# Shaping a minibinder for a Phaeodactylibacter transposase family protein

Target sequence: MRTEHFFAQLLQLEKPYSVSSVKYDQGPKGQIMSVAVEIEIEKDYRPPTEPGVKVSRHDVEKRAWRHLDLFQYPCYLHCAVPKFKYDDGHKQWYKTMEVPWARAQSGFTLLFEHLVMSLLEVHGCPAQVAQSIKEYPQRV

Starting minibinder, 89 residues: NSPAIKIIKRLGRRFRRALRKAKKKRKKKDDEGEEEDEEELFDLLQQILKELRKFLKEGKKKGIYETIQLFQEVASEMFEFLIEEELNQ

A model of the two together, with the target as the first chain:
């Protein structure tokens, strides 16, 4: 699908990431209201570890990020992000995989964050920025 | 002011010219060279992305909004071109 290739290039996705589908939320007259890009991670992917450290997939968290709008269409990325369990024989710890398009624990892509930061420098308050991008002020 | 913004604007103009060529062929239902035209569009998009990343890496705040808007315009035009054909399949 050429649209899936387009988003893979736009996000510069490489292994273990790929676009699995592009879905459109449509209104009553069939008009596209938003775009959802489904990103998948190779099921057998494991992060690199130090010798003596075992890694396994512990859990998966479904997350979404707002990306730059395409004209009037809000664009969202969706991914089931794995949480890995590490074990060195003495202790266990967990780490959620960091995705290349967003900062940890952010609901926005890096490009969207750059847009928001540039608008904040112009407007100087989150309420005006939220109105410009149609988001709740607390998310700005 | 920044060399990256000037380069991105130049690439943007090249992208729009290539897109108009591809749209004209589609309107005439001429699919000769369609793969080459599409490859050129994707190549230009990648060049713009490369220059945008350079600009963002510099950490300069001047011109970020204008540059991201230019990228959004290019990406939006490419998206519309692709969905028009995909939704007609």
């Amino acid at each position: 699908m050429r649209t899936e290739h387009f988003f893979a290039q736009l996000l510069q996705l490489e292994k273990p990431y790929s676009v699995s589908s592009v879905k459109y939320d449509q209104g009553p007259k069939g008009q596209i209201m938003s775009v959802a890009v489904e990103i998948e991670i190779e099921k057998d992917y494991r992060p690199p570890t130090e010798p003596g450290v075992k890694v396994s997939r512990h859990d998966v968290e479904k997350r979404a990020w707002r990306h730059l709008d395409l004209f009037q269409y809000p664009c969202y990325l969706h991914c089931a992000v794995p949480k890995f369990k590490y074990d060195d024989g003495h202790k266990q710890w967990y780490k959620t995989m960091e995705v290349p398009w967003a900062r940890a624990q952010s609901g926005f892509t890096l490009l969207f964050e750059h847009l928001v930061m540039s608008l904040l420098e112009v407007h100087g308050c989150p309420a005006q920025v939220a109105q410009s991008i149609k988001e709740y002020p607390q998310r700005v | 002011n920044s060399p990256a913004i000037k380069i991105i604007k130049r690439l943007g103009r090249r992208f729009r010219r290539a897109l108009r060529k591809a749209k004209k062929k589609r309107k005439k239902k001429d699919d000769e060279g369609e793969e080459e035209d599409e490859e050129e569009l994707f190549d230009l998009l990648q060049q713009i992305l490369k220059e945008l990343r350079k600009f963002l890496k510099e950490g300069k705040k001047k011109g970020i909004y204008e540059t991201i808007q230019l990228f959004q315009e290019v990406a939006s035009e490419m998206f519309e071109f692709l969905i028009e054909e995909e939704l007609n399949q």

The site on this transposase family protein includes a helix bearing Arg2, Phe6 and Leu10, a loop from His67 to Tyr73, and a helical stretch from Leu111 to Val122. The binder meets it mainly with its second and third helices. All structures and binding effects described here are computed, not measured. Substitutions are always in the binder.

## Aspartate in place of Glu80, glycine in place of Leu87

Glu80 rests against target Phe71, and Leu87 against target Ile32. What does shortening both do?

Prediction: Computed binding is essentially unchanged, and the starting design remains the running best. Neither new residue touches the target steadily, suggesting that both contacts are dispensable.

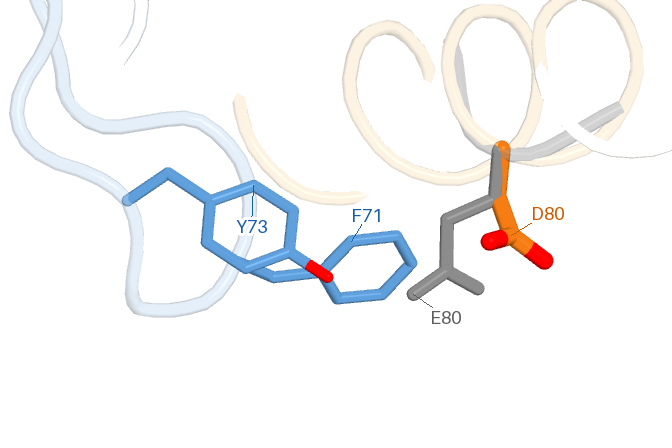
Aspartate (orange) in place of Glu80 (gray), with target Phe71 and Tyr73 (blue). Throughout, dashed lines are the polar contacts of just the one model drawn; some don't hold up in repeat predictions, and the text doesn't count them.

## Threonine in place of Leu52

Leu52 only grazes target Leu111. How does a smaller, more polar residue fare?

Prediction: The modelled interaction stays about as strong, and leucine is retained. Thr52 makes no lasting contact, but there is probably little to lose here.

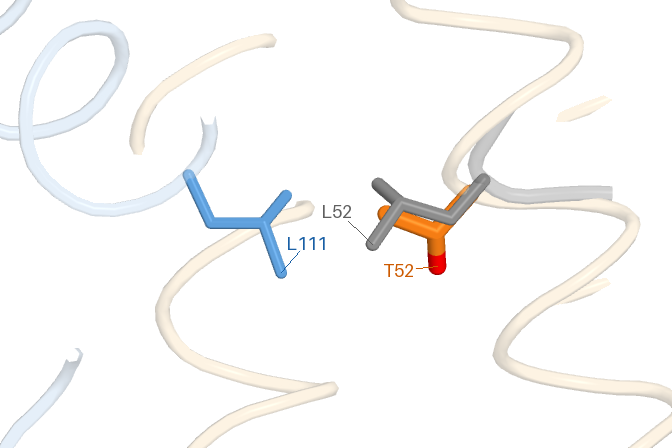
Threonine in place of Leu52, with target Leu111.

## Glycine in place of Glu34, valine in place of Leu45

Glu34 forms a salt bridge with target Arg2, while Leu45 leans on target Phe6. What follows from trimming both?

Prediction: Predicted affinity hardly moves, and neither substitution is kept. The bridge disappears, and Val45 merely brushes target Phe6 and Leu10. A new hydrogen bond from binder Glu80 to target Tyr73 may partly compensate.

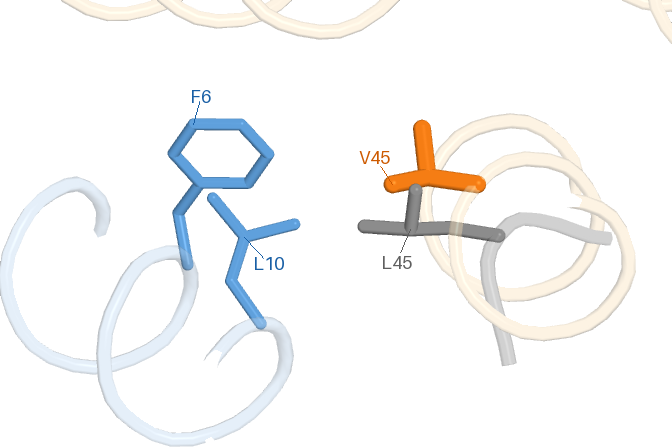
Valine in place of Leu45, with target Phe6 and Leu10.

## Glutamine in place of Glu38, leucine in place of Phe42, glutamate in place of Leu56, aspartate in place of Ser76

Glu38 pairs with target Arg2, and Phe42 covers target His5, Phe6 and Gln9. Leu56 meets target His114, and Ser76 target Leu70 and Phe71. How does this combination compare?

Prediction: It underperforms in silico and is dropped. Gln38 and Leu42 touch target Met1, Glu56 hydrogen-bonds to target His114, and Asp76 keeps serine's contacts. Target Arg2 loses its salt bridges to binder positions 34 and 38, a plausible cost, although no substitution is isolated.

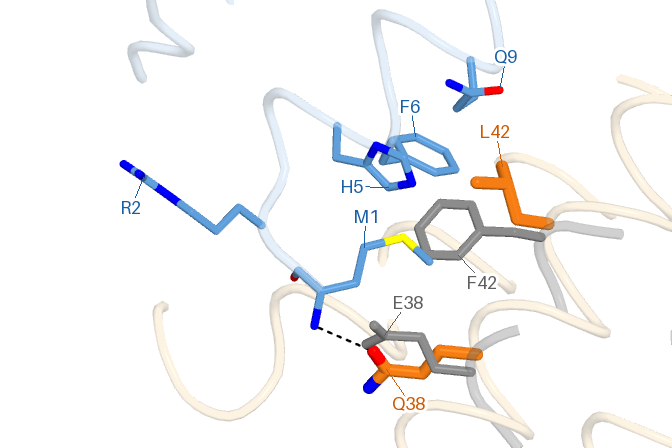
Leucine in place of Phe42 and glutamine in place of Glu38, with target Met1, Arg2, His5, Phe6 and Gln9.

## Asparagine in place of Glu86

Glu86 touches target Met1 and hydrogen-bonds to target Thr3 and Tyr24. Does a shorter, neutral side chain matter?

Prediction: Predicted binding is about the same, so the running best stands. Asn86 scarcely reaches target Thr3, which suggests that those hydrogen bonds add little.

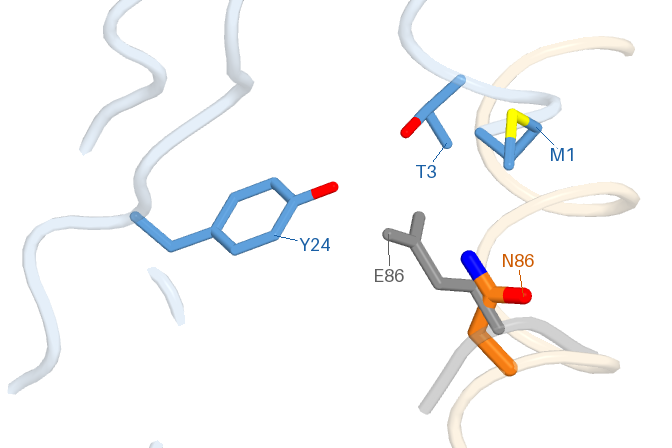
Asparagine in place of Glu86, with target Met1, Thr3 and Tyr24.

## Isoleucine in place of Leu82

Leu82, in the third helix, lies against target Arg2 and Phe6. What happens when its branch moves nearer the backbone?

Prediction: Predicted affinity is far higher, making this design the running best. Ile82 stays against target Arg2, binder Leu45 reaches target Leu10, and binder Gln46 hydrogen-bonds to the backbone of target Gln9. The helices may seat more snugly, though these contacts hardly explain so large a gain.

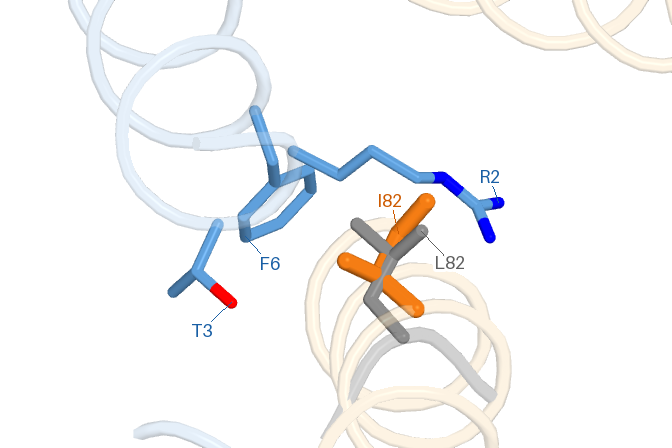
Isoleucine in place of Leu82, with target Arg2, Thr3 and Phe6.

## Valine in place of Leu45

Leu45 now sits against target Leu10. What does valine do in this setting?

Prediction: The modelled interaction gets much weaker, and leucine stays. Val45 only skims target Leu10. Since valine is tolerated alongside binder Gly34 and Leu82, leucine's reach seems to matter in the arrangement that comes with Ile82.

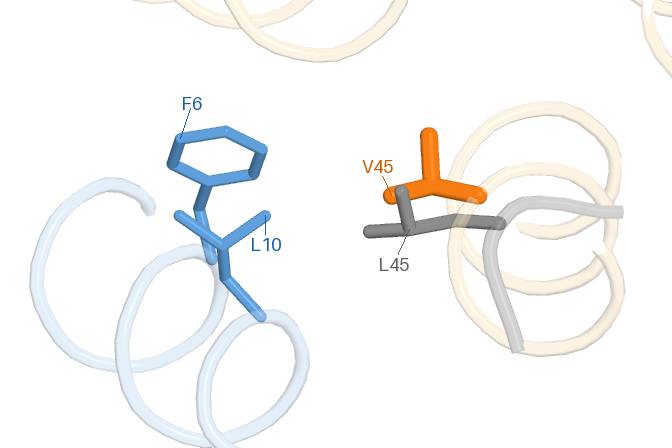
Valine in place of Leu45, with target Phe6 and Leu10.

## Phenylalanine in place of Arg53, tyrosine in place of Phe71

Arg53 hydrogen-bonds to target Gln12, and the binder's own Phe71 nestles against target Leu10 and Leu68. What comes of adding a ring and a hydroxyl?

Prediction: The design outperforms the running best in silico and replaces it. Phe53 lies on target Gln12 and Leu111. Tyr71 keeps the ring's contacts, adds target His67 and Leu111, and hydrogen-bonds to target His67 and the backbone of target Leu10. Wider nonpolar contact, a well-partnered hydroxyl or both could be responsible.

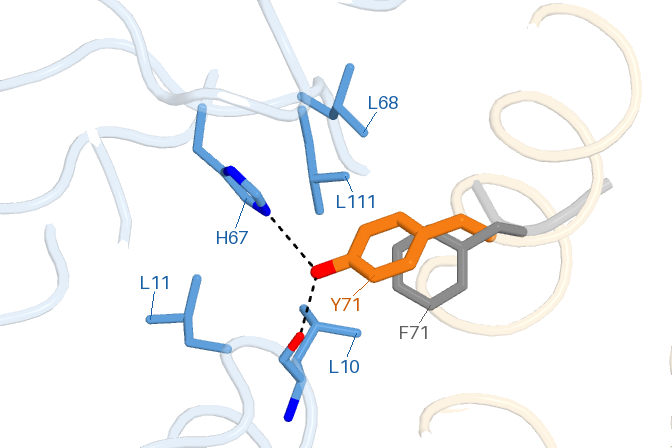
Tyrosine in place of binder Phe71, with target Leu10, Leu11, His67, Leu68 and Leu111.

## Proline in place of Tyr65, phenylalanine in place of Tyr71, serine in place of Met78, leucine in place of Ile83

Tyr65 covers target Leu115, Ser118 and Leu119, and Tyr71 bonds to target Leu10 and His67. Met78 meets target Phe6, while Ile83 grazes target Tyr24. How does this reworked third helix perform?

Prediction: Predicted binding is sharply reduced, and the design is discarded. Pro65, Ser78 and Leu83 all touch the target, but binder Phe71 lacks tyrosine's hydrogen bonds. That loss, serine's small polar surface and proline's tendency to disturb helices could each contribute.

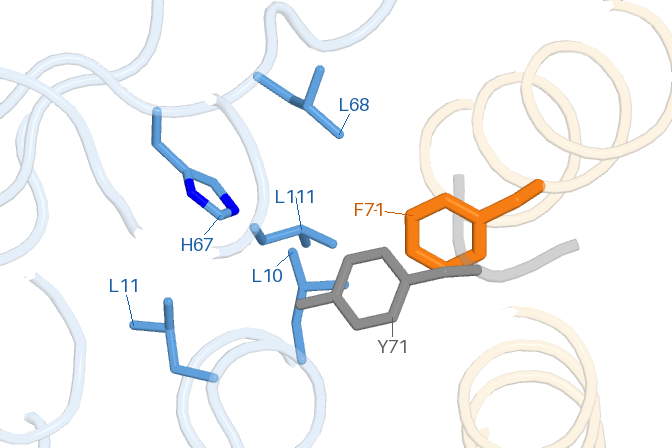
Phenylalanine in place of binder Tyr71, with target Leu10, Leu11, His67, Leu68 and Leu111.

## Isoleucine in place of Glu38, glycine in place of Gln46

Glu38 bridges to target Arg2, and Gln46 hydrogen-bonds to target Gln9 and Gln12. What if both polar groups go?

Prediction: The pair is predicted to impair binding and is not kept. Both new residues barely reach those partners. The lost polar bonds are a likely cause, and glycine may also loosen the second helix.

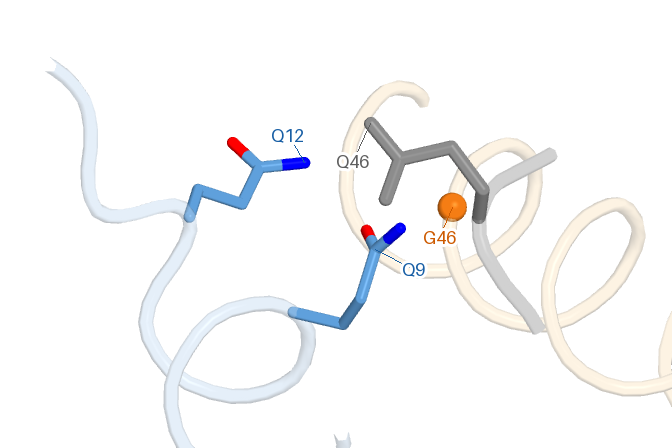
Glycine in place of Gln46, with target Gln9 and Gln12.

## Aspartate in place of Glu35

Glu35 has no steady partner on the target. Does a shorter acid change anything?

Prediction: The design roughly matches the running best in silico and is set aside. Asp35 also finds no partner and carries the same charge, which probably explains the tie.

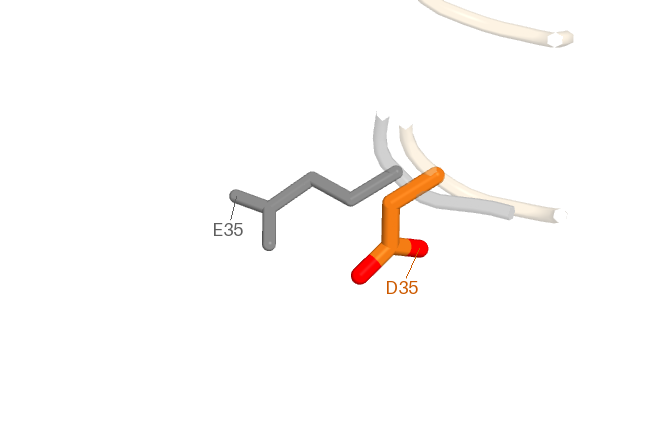
Aspartate in place of Glu35, with no target residue near enough to draw.

## Glutamine in place of Glu80

Glu80 rests on target Phe71. Does its charge count?

Prediction: Predicted binding is practically unchanged, and glutamate remains. Gln80 touches the same ring, so the charge appears unnecessary.

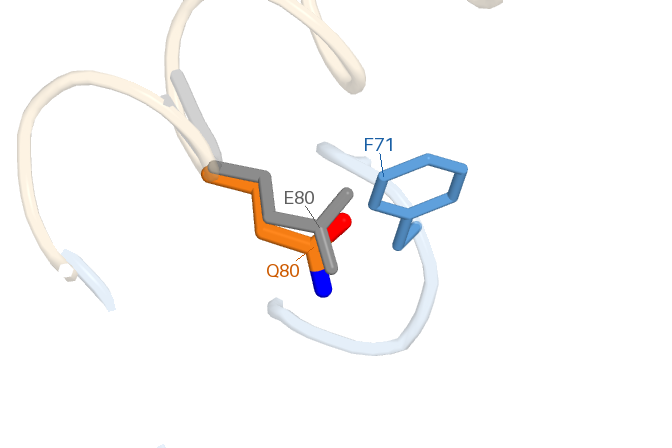
Glutamine in place of Glu80, with target Phe71.

## Aspartate in place of Glu35, arginine in place of Ile64, leucine in place of Tyr65 and of Glu86

Glu35 lacks a partner, Ile64 touches target His114, Tyr65 covers target Leu115, Ser118 and Leu119, and Glu86 hydrogen-bonds to target Thr3. What is the joint effect?

Prediction: The modelled interaction gets stronger, and all four substitutions enter the running best. Arg64 forms a salt bridge with target Glu121, Leu65 sits on target Ser118 and Leu119, and Leu86 meets target Tyr24 and Ile32. Asp35 still makes no steady contact. Charge pairing and nonpolar packing probably help, but their shares cannot be separated.

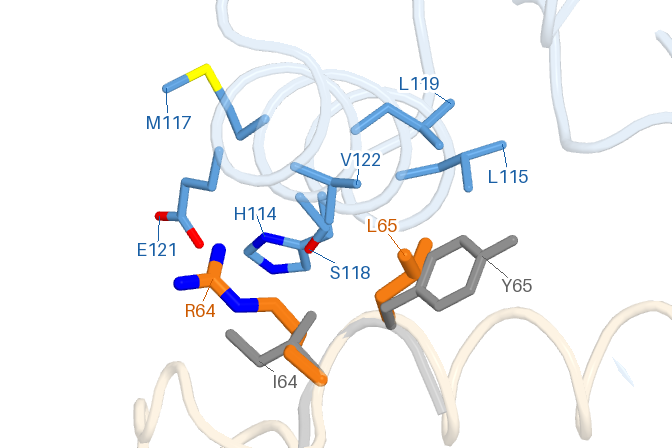
Leucine in place of Tyr65 and arginine in place of Ile64, with target His114, Leu115, Ser118, Leu119 and Glu121.

## Threonine in place of Met78

Met78 lies against target Phe6. How does a short, branched residue compare?

Prediction: Predicted affinity is lower, so methionine stays. Thr78 still touches that ring, but binder Phe42 loses target His5 and binder Leu86 loses target Tyr24. A long, flexible side chain may better support the surrounding packing.

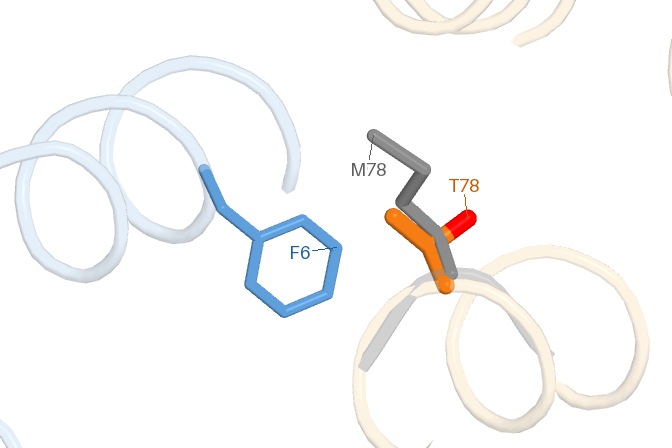
Threonine in place of Met78, with target Phe6.

## Isoleucine in place of Phe42, glutamine in place of Glu80

Phe42 spans target Arg2, His5 and Phe6, and Glu80 touches target Phe71. What does exchanging both do?

Prediction: This design underperforms in silico and is left behind. Ile42 touches only target Met1, and binder Glu38 loses its bridge to target Arg2. Gln80 keeps its contact and is neutral alone in an earlier design, so the missing ring is the likelier cause.

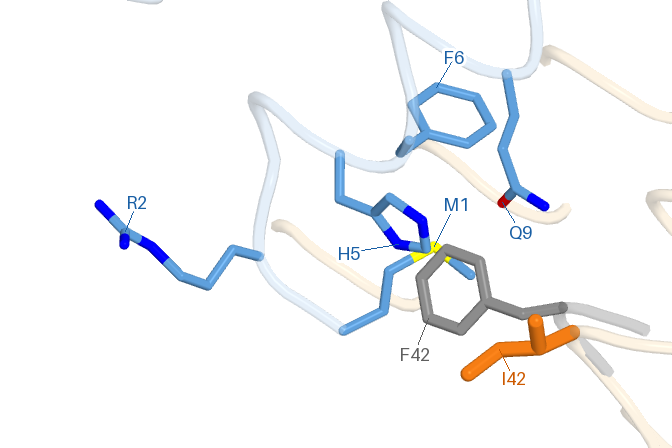
Isoleucine in place of Phe42, with target Met1, Arg2, His5, Phe6 and Gln9.

## Histidine in place of Leu45, glutamine in place of Leu65, isoleucine in place of Glu77, aspartate in place of Ile82

Leu45 and Ile82 both contact target Phe6, Leu65 meets target Ser118 and Leu119, and Glu77 brushes target Phe71. What does this redistribution of polarity bring?

Prediction: It is predicted to impair binding severely, and the running best stands. No reliable bound arrangement emerges, so contacts cannot explain the result. Polar groups facing nonpolar target surface are plausibly costly to strip of water.

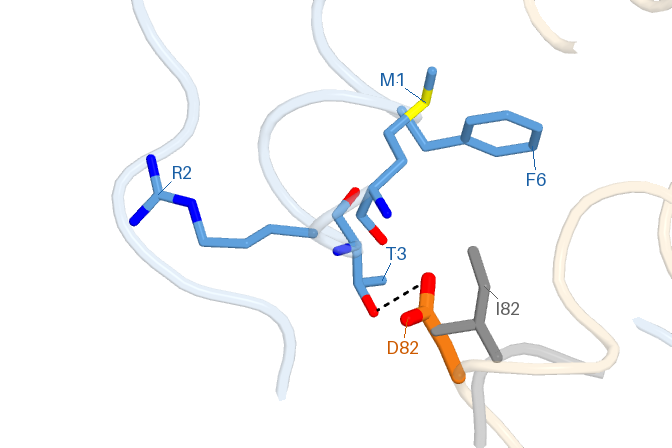
Aspartate in place of Ile82, with target Met1, Arg2, Thr3 and Phe6.

## What does this target want from a binder?

The best design overall carries Asp35, Phe53, Arg64, Leu65, Tyr71, Ile82 and Leu86. It far outperforms the start in silico, and its interface is predicted with confidence.

Its sequence: NSPAIKIIKRLGRRFRRALRKAKKKRKKKDDEGEDEDEEELFDLLQQILKELFKFLKEGKKKGRLETIQLYQEVASEMFEFIIEELLNQ

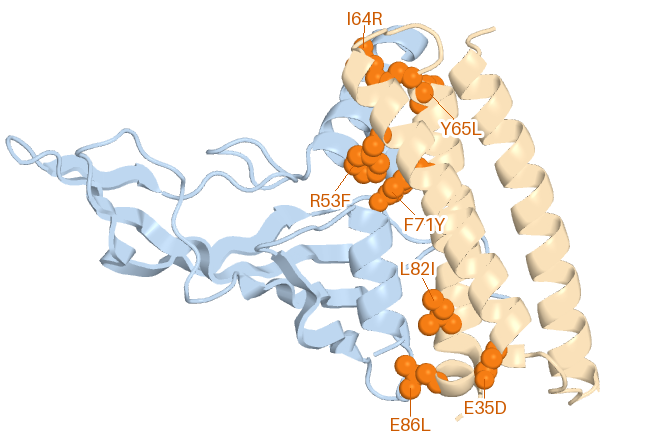
The final complex, with the target pale blue, the binder pale orange and side chains that differ from the start as orange spheres.

The predictions favor substantial nonpolar side chains around target Phe6 and Leu10, supplied by binder Phe42, Leu45, Met78 and especially Ile82. Binder Ile68 and Phe79 also make broad contacts, though neither is varied. On evidence from combined substitutions, the predictions also favor binder Tyr71 bonding to target His67, Phe53 against target Leu111, and leucines at binder positions 65 and 86.

Around this core, they favor matched polar partners: an acid at binder position 38 for target Arg2, an amide at 46 for target Gln12, and a positive charge at 64 for target Glu121. Binder positions 35, 52, 80 and 87 tolerate the substitutions tried. The predictions argue against shrinking the core side chains and, less directly, against making them polar or putting glycine at binder position 46 or proline at 65.